# Design review of a minibinder against a phage tail assembly chaperone

The surface covered by the binder lay on a tail assembly chaperone from an unclassified member of the Caudoviricetes. It was formed mainly by helical segments from the middle and later parts of the chain, together with a glycine-rich stretch near the C-terminus.

Target sequence: MSVNDQPFVPIVLKSTKTEDGTAVEVEMEPVFELDGDLYQIPAKPSAGLALGYLEKQSTLGADAAVYWMMVEMLGAEGFEALRDHPDLEREQMDAIISHIEKKVLGAVPGGKSRGSARHKIKAR

Starting minibinder, 63 residues: MPLAFQLRLVQYLQDIGYYAGRDEEAYREAMREFEELIREMRRAGVPEEDIRFAYRLLRIFQQ

Backbone model:
């Protein structure tokens, strides 16, 4: 059995969100339809967004973190469509928030061993 | 809530959501780990509103 004998190769990251080189294609999934308009969120939220949500929860509290997450996932326009909809039932809003929250938290990195061997370290 | 608790919480919730309906033994183990984490958080003085938030997340992941 080989021990990991390969040095870590730096990971090349690209942040091309503007038209200054190549556009990043993002897989989207629908979340709700309002008055014939379909609203979508990223199907695979980034680990960075997920960690940002945890940071907001820790520093600003749960409600502010949810607000921040909803805006990041739906965009300002999508979130405002929900917020301003006079007939949106509380249970409908809760369902949308819960779905988005579960998807975001699923993107939180799975621990210190995600990139190699899976293992768990018990606290204590 | 300390970040170390948050990361463990989410890891257990991910396991719970993944194993529910797939591997009953792994699911029960993840649930036990979640409950033990809650007890650790209480001993560490984590406010009860954070504990309630953790249980809200549990309900979401069990669906």
């Amino acid at each position: 059995m080989s021990v990991n004998d390969q040095p870590f190769v730096p990971i090349v990251l690209k942040s091309t969100k503007t038209e200054d080189g190549t556009a990043v294609e993002v897989e989207m999934e629908p979340v709700f339809e309002l008055d014939g308009d379909l609203y979508q969120i990223p199907a695979k939220p980034s680990a960075g967004l997920a960690l940002g949500y945890l940071e907001k929860q820790s520093t600003l509290g749960a409600d502010a973190a949810v607000y921040w997450m909803m805006v990041e996932m739906l965009g300002a326009e999508g979130f405002e469509a929900l917020r301003d909809h006079p007939d949106l039932e509380r249970e409908q809003m809760d369902a949308i928030i819960s779905h988005i929250e579960k998807k975001v938290l699923g993107a939180v990195p799975g621990g210190k061993s995600r990139g190699s061997a899976r293992h768990k370290i018990k606290a204590r | 809530m300390p970040l170390a608790f948050q990361l463990r919480l989410v890891q257990y919730l991910q396991d719970i959501g993944y194993y529910a309906g797939r591997d009953e033994e792994a699911y029960r183990e993840a649930m036990r780990e979640f409950e033990e984490l809650i007890r650790e958080m209480r001993r560490a003085g984590v406010p009860e509103e954070d504990i309630r938030f953790a249980y809200r997340l549990l309900r979401i992941f069990q669906q």

Every structure and binding outcome here was predicted computationally, and none was measured. The starting design could not be placed on the target with confidence. Each mutant made one swap in the current lead, meaning the best design up to that point, and was compared with it.

## 1. Q to S at position 11

Swapping Q to S at position 11, in the binder's first helix, was predicted to strengthen binding. The complex now had a credible pose, although S11 itself made no consistent contact with the target. A smaller side chain may have let the helix settle against the surface, but no direct interaction explained the gain. This mutant became the current lead.

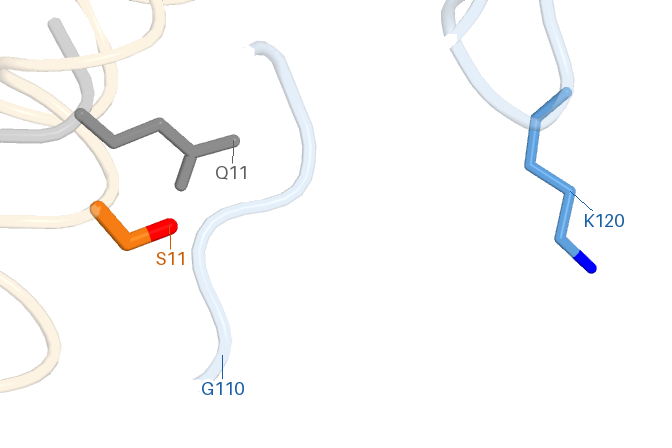
Q to S at position 11, with the old side chain in gray, the new one in orange and target residues G110 and K120 in blue. Dashes in these pictures mark polar contacts in a single prediction; some don't hold up in repeat predictions, and the text doesn't count them.

## 2. Y to I at position 19

The swap of Y to I at position 19, further along helix 1, was predicted to diminish binding. Y19 had only grazed the target's S113, yet with isoleucine the binder had no reliable placement. So faint a contact did little to explain the loss. The current lead kept its tyrosine.

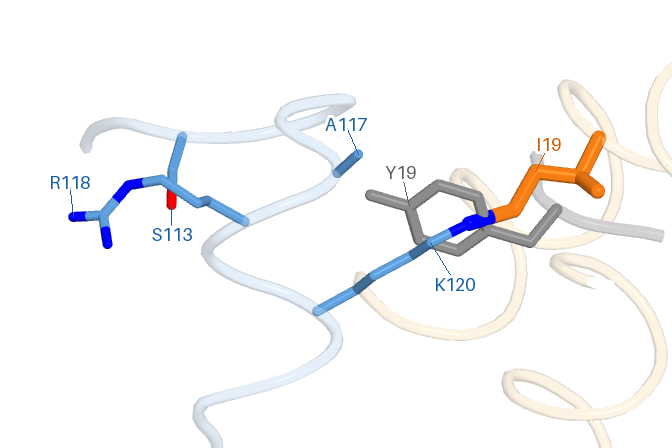
Y to I at position 19, shown with target residues S113, A117, R118 and K120.

## 3. I to V at position 60

In helix 3, I to V at position 60 was predicted to boost binding greatly. Valine rested against the target's S98 and K102, just as isoleucine had. Both side chains are branched and hydrophobic, but valine is one carbon smaller, which may have allowed a closer fit against the target helix. The swap was carried forward alongside S11.

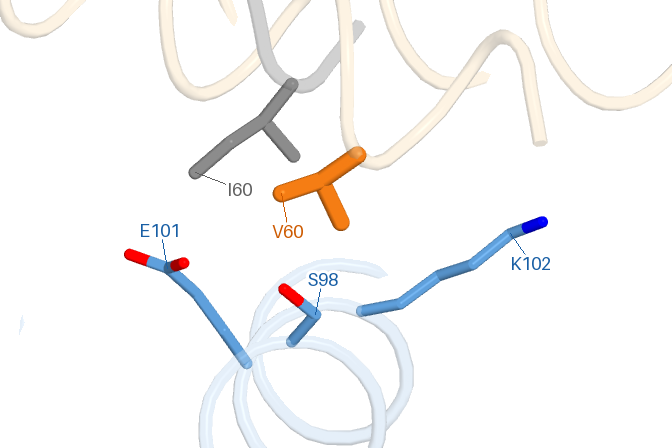
I to V at position 60, shown with target residues S98, E101 and K102.

## 4. M to P at position 1

Changing M to P at position 1, in the binder's N-terminal loop, was predicted to weaken binding sharply. The residue's backbone still hydrogen-bonded to the target's S58, but the binder's D50 lost its hydrogen bond to target Q57. Proline's rigid ring may have altered how this end of the binder sat. Methionine was retained.

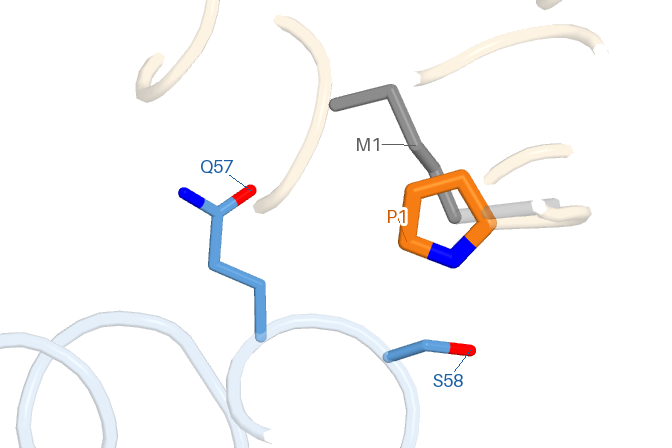
M to P at position 1, shown with target residues Q57 and S58.

## 5. L to I at position 7

The mutant with L to I at position 7 was predicted to bind more weakly. Either side chain reached from helix 1 to brush the target's L51, L54 and V108, so the contacts did not distinguish them. Isoleucine branches next to the backbone and generally suits a helix less well than leucine, which could have contributed. L7 stayed.

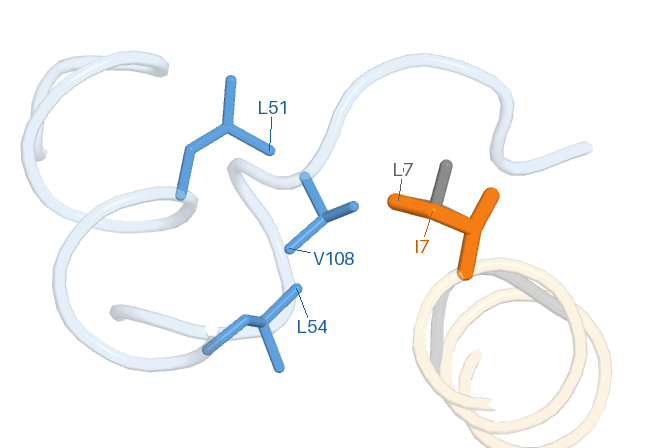
L to I at position 7, shown with target residues L51, L54 and V108.

## 6. Q to L at position 14

A swap of Q to L at position 14, in helix 1, was predicted to diminish binding severely. Q14 had hydrogen-bonded to the backbone of the target's L105 and V108, where a helix gave way to a loop. Helix ends often expose backbone groups that need a polar partner. Leucine cannot supply one, which probably explained why the mutant had no dependable pose. The swap was dropped.

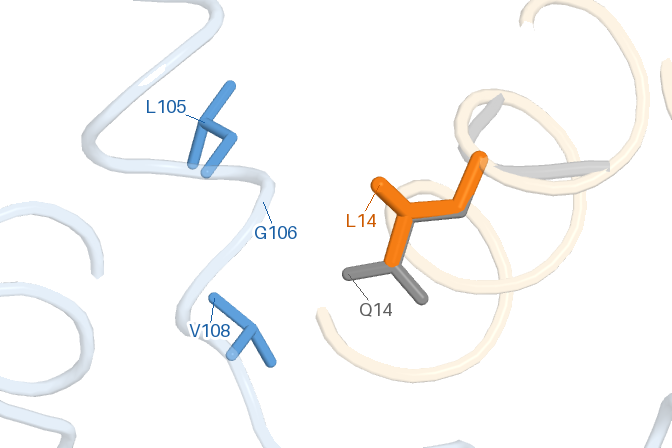
Q to L at position 14, with the mutant laid onto the earlier design's pose beside target residues L105, G106 and V108.

## 7. R to E at position 56

Binding was predicted to weaken greatly with R to E at position 56, in helix 3. The arginine had formed a salt bridge with the target's E101, and after the swap the binder's location became uncertain. Reversing the charge probably replaced an attraction with repulsion between acidic side chains. R56 remained in the current lead.

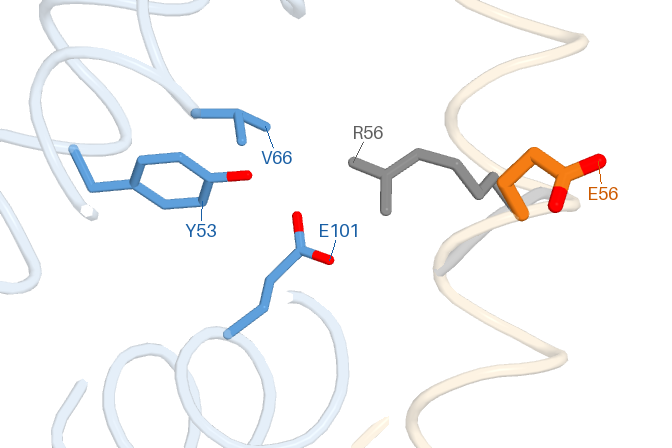
R to E at position 56, with the mutant overlaid on the earlier design's pose beside target residues Y53, V66 and E101.

## 8. V to M at position 60

Exchanging V to M at position 60 was predicted to diminish binding substantially. Valine had nestled against the target's S98 and K102, whereas methionine left no trustworthy model of the complex. Together with the isoleucine comparison, this suggested a tight space that favored a compact side chain over a longer one. Valine was kept.

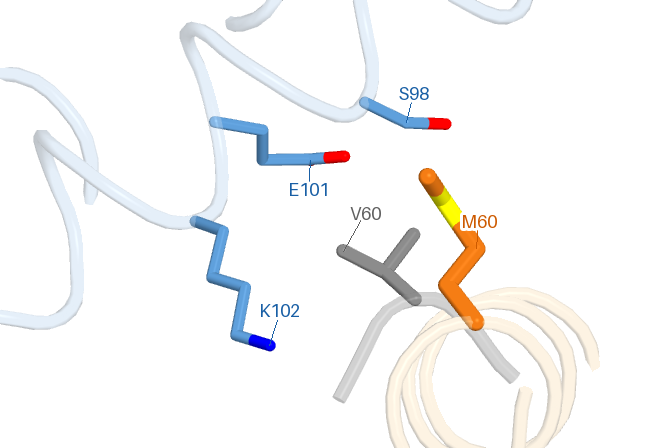
V to M at position 60, with the mutant laid onto the earlier design's pose beside target residues S98, E101 and K102.

## 9. S to L at position 11

The swap of S to L at position 11 was predicted to weaken binding by a wide margin. In the current lead, serine lightly touched the target's G111, while leucine found no lasting partner. Serine had now outperformed both polar glutamine and nonpolar leucine, so small size seemed the likeliest advantage, perhaps because it left room for the target's glycine-rich stretch. S11 stayed.

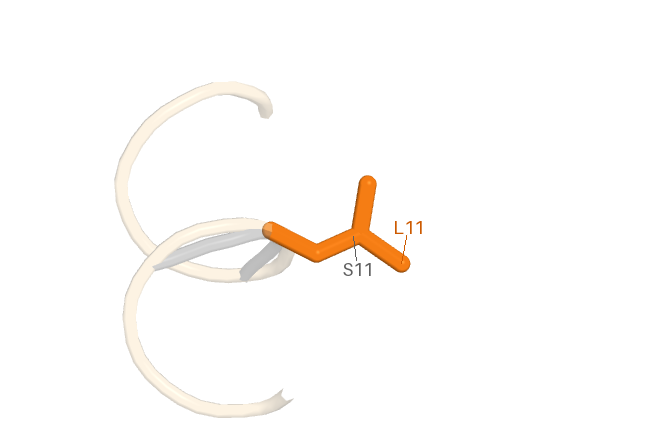
S to L at position 11, with the old binder laid onto the new pose and no target residue close enough to be drawn.

## 10. Q to W at position 6

Early in helix 1, Q to W at position 6 was predicted to diminish binding heavily. Glutamine had lain against the target's L54 and hydrogen-bonded to its backbone and to target Q57. Tryptophan preserved only the packing. The binder's Q14 gained a hydrogen bond to the backbone of target G111, but this evidently did not compensate. Either the bulky ring or the lost polar contacts could have been responsible, and the mutant was set aside.

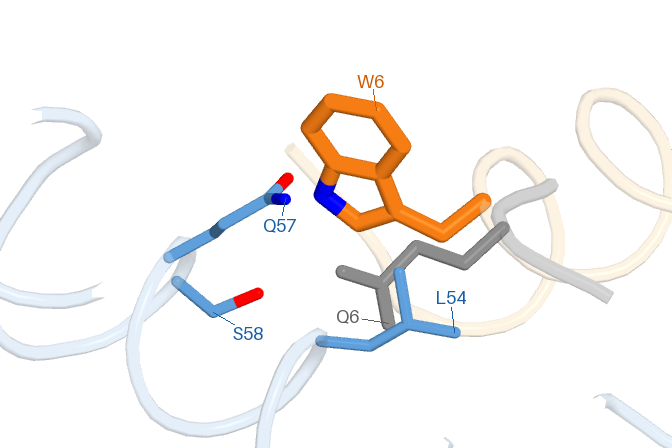
Q to W at position 6, shown with target residues L54, Q57 and S58.

## 11. Q to A at position 6

At the same site, Q to A at position 6 was predicted to boost binding. Alanine also gave up glutamine's hydrogen bonds while staying against the target's L54. Nearby, the binder's L3 came to rest on L54 too, and the backbone of its M1 gained a hydrogen bond to target Q57.

Since alanine and tryptophan lost the same bonds with opposite results, bulk was the more plausible problem with tryptophan. A small side chain apparently let the start of the helix draw closer. This mutant became the current lead, carrying A6, S11 and V60.

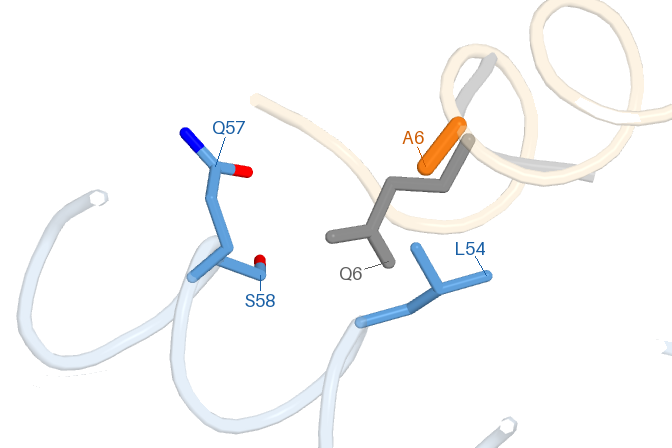
Q to A at position 6, shown with target residues L54, Q57 and S58.

## 12. Q to N at position 14

Shortening Q to N at position 14 was predicted to weaken binding. Asparagine held on to the hydrogen bond with the backbone of the target's L105 but lost the one to V108. It carries the same amide on a chain one carbon shorter, so it probably lacked the reach to bridge those residues. Glutamine was retained.

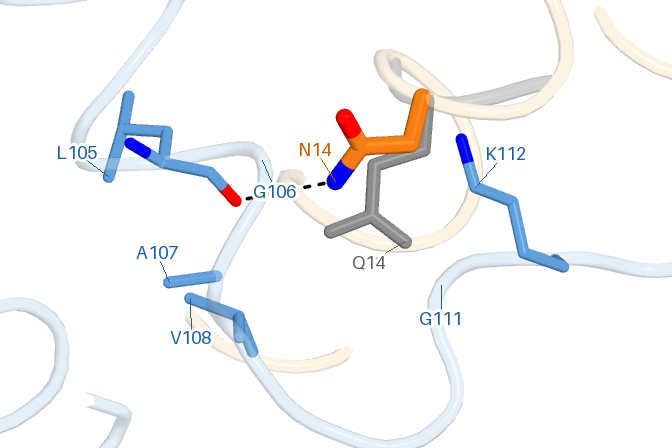
Q to N at position 14, shown with target residues L105, G106, A107, V108, G111 and K112.

## 13. Q to L at position 14

Tried in the current lead containing A6, Q to L at position 14 was again predicted to diminish binding greatly. This time a pose was available, and in it the hydrogen bonds to the backbone of target L105 and V108 gave way to glancing contacts with L105, G106 and K112. The order of glutamine, then asparagine, then leucine matched how much of that bonding survived. Q14 stayed.

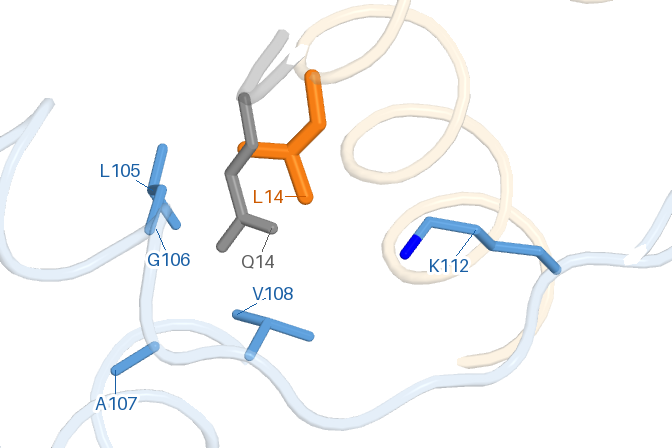
Q to L at position 14, shown with target residues L105, G106, A107, V108 and K112.

## 14. Y to M at position 19

Swapping Y to M at position 19 was predicted to leave binding about the same. In the current lead, Y19 hydrogen-bonded to the backbone of the target's R114. Methionine instead leaned on target I121, and the pose shifted. One interaction may have offset the other, a trade perhaps unavailable to the shorter, branched isoleucine tried earlier. With no clear gain, the swap was not adopted.

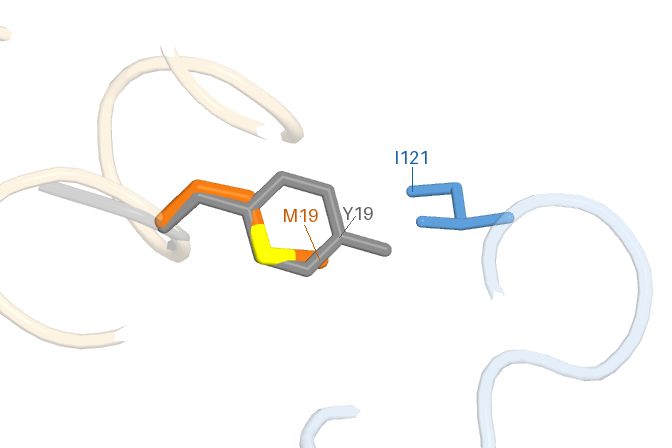
Y to M at position 19, with the old binder laid onto the new pose beside target residue I121.

## 15. F to Y at position 53

Predicted binding was essentially unchanged by F to Y at position 53, in helix 3. The binder's phenylalanine had sat against the target's Y53, Q57 and A62. Tyrosine kept the packing with Q57 and A62 and hydrogen-bonded to the target's Y53. However, binder A6 lost its contact with target L54, and binder D50 lost its hydrogen bond to target Q57. The gain and losses seemed to cancel, and F53 was kept.

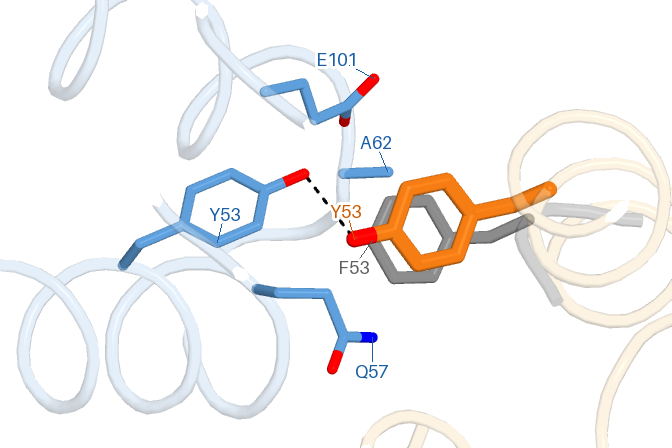
F to Y at position 53 of the binder, shown with target residues Y53, Q57, A62 and E101.

## 16. M to N at position 1

The swap of M to N at position 1 was predicted to weaken binding drastically. The backbone of the binder's M1 had hydrogen-bonded to the target's Q57 and S58, but the mutant could not be positioned reliably. Asparagine has the same backbone groups, so those contacts did not account for the result. The current lead was unchanged.

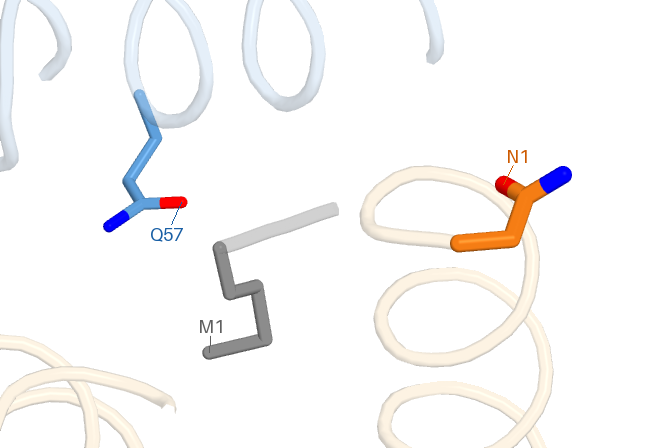
M to N at position 1, with the mutant laid onto the earlier design's pose beside target residue Q57.

## 17. M to S at position 1

Changing M to S at position 1 was predicted to diminish binding steeply. Where methionine's backbone had engaged the target's Q57 and S58, serine yielded no convincing pose. Proline, asparagine and serine had all fared much worse, hinting that methionine's long, flexible, nonpolar side chain mattered in a way the contacts did not reveal. M1 stayed.

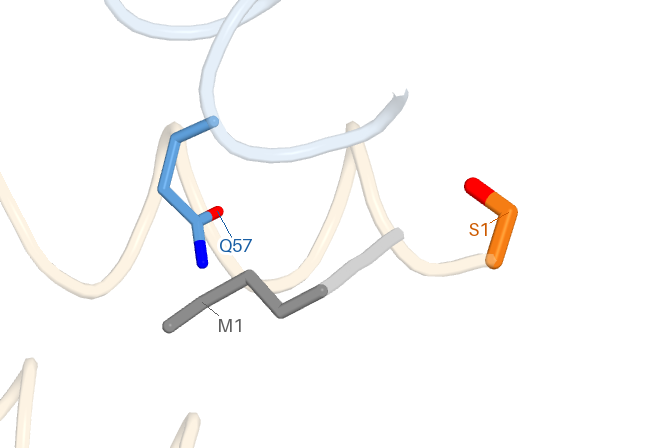
M to S at position 1, with the mutant overlaid on the earlier design's pose beside target residue Q57.

## 18. D to V at position 50

In helix 3, D to V at position 50 was predicted to weaken binding severely. Aspartate had hydrogen-bonded to the target's Q57, which valine merely skimmed, and the binder's L3 also lost its packing against target L54. Removing the polar link may therefore have loosened the neighboring part of the interface. Aspartate was retained.

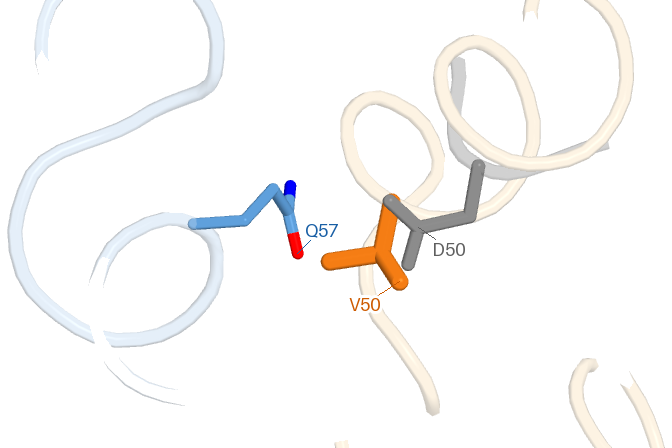
D to V at position 50, shown with target residue Q57.

## 19. E to M at position 36

The swap of E to M at position 36, in helix 2, was predicted to make little difference to binding. Neither side chain kept up any contact with the target, consistent with a position outside the interface. The backbone of the binder's Q63 gained a hydrogen bond to target K102 without evident benefit, and the swap was not carried forward.

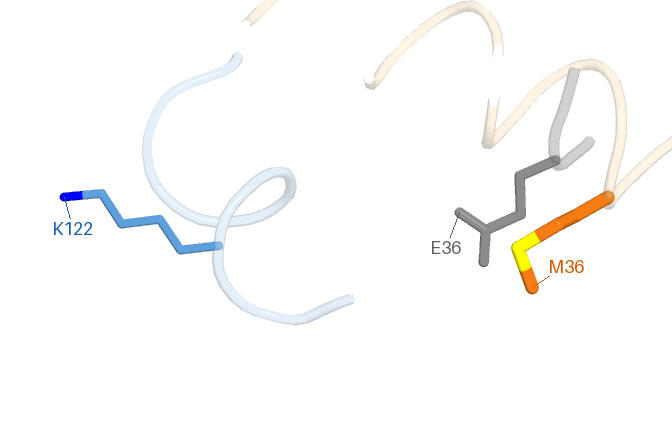
E to M at position 36, shown with target residue K122.

## The final design

The best design overall was mutant 11, which combined Q to S at position 11, I to V at position 60 and Q to A at position 6. It had a confidently modelled interface and was predicted to bind far more strongly than the starting design.

Final sequence: MPLAFALRLVSYLQDIGYYAGRDEEAYREAMREFEELIREMRRAGVPEEDIRFAYRLLRVFQQ

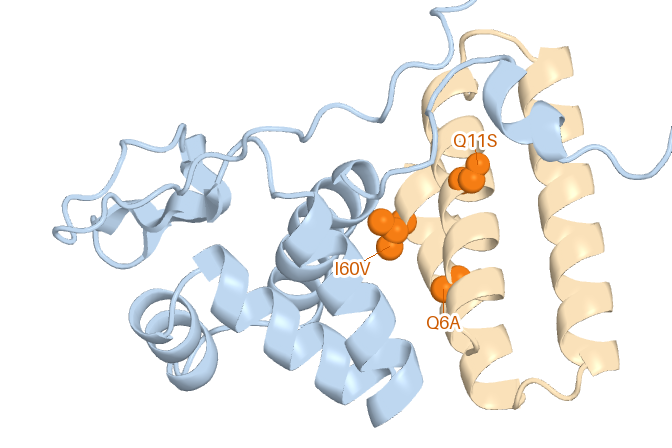
The whole final complex, with the target in pale blue, the binder in pale orange and the side chains that differ from the start as orange spheres.

## What this target wanted from a binder

The predictions favored a hydrophobic face built from helices 1 and 3. On helix 1, L3 and A6 met the target's L54, while V10 spanned target L54, L105 and V108. On helix 3, F53 covered target Y53, Q57 and A62, and L57, V60 and F61 lined the target helix bearing S98, E101, K102 and L105. Binder positions 3, 10, 57 and 61 were never varied, so their roles rested on modelled contacts alone.

Around that face, the predictions favored specific polar partners: glutamine at position 14 to reach the backbone of target L105 and V108, aspartate at 50 for target Q57, and arginine at 56 for target E101. A shorter amide at 14, a nonpolar residue at 14 or 50, and a reversed charge at 56 were all predicted to weaken binding. Methionine was preferred at position 1 and leucine at 7, for less clear reasons. Position 53 accepted either phenylalanine or tyrosine, and position 19 tolerated methionine in place of tyrosine but not isoleucine.

Every retained swap made a side chain smaller, apparently where the proteins approached closely. The predictions favored alanine at position 6, serine at 11 and valine at 60, and argued against added bulk at any of them.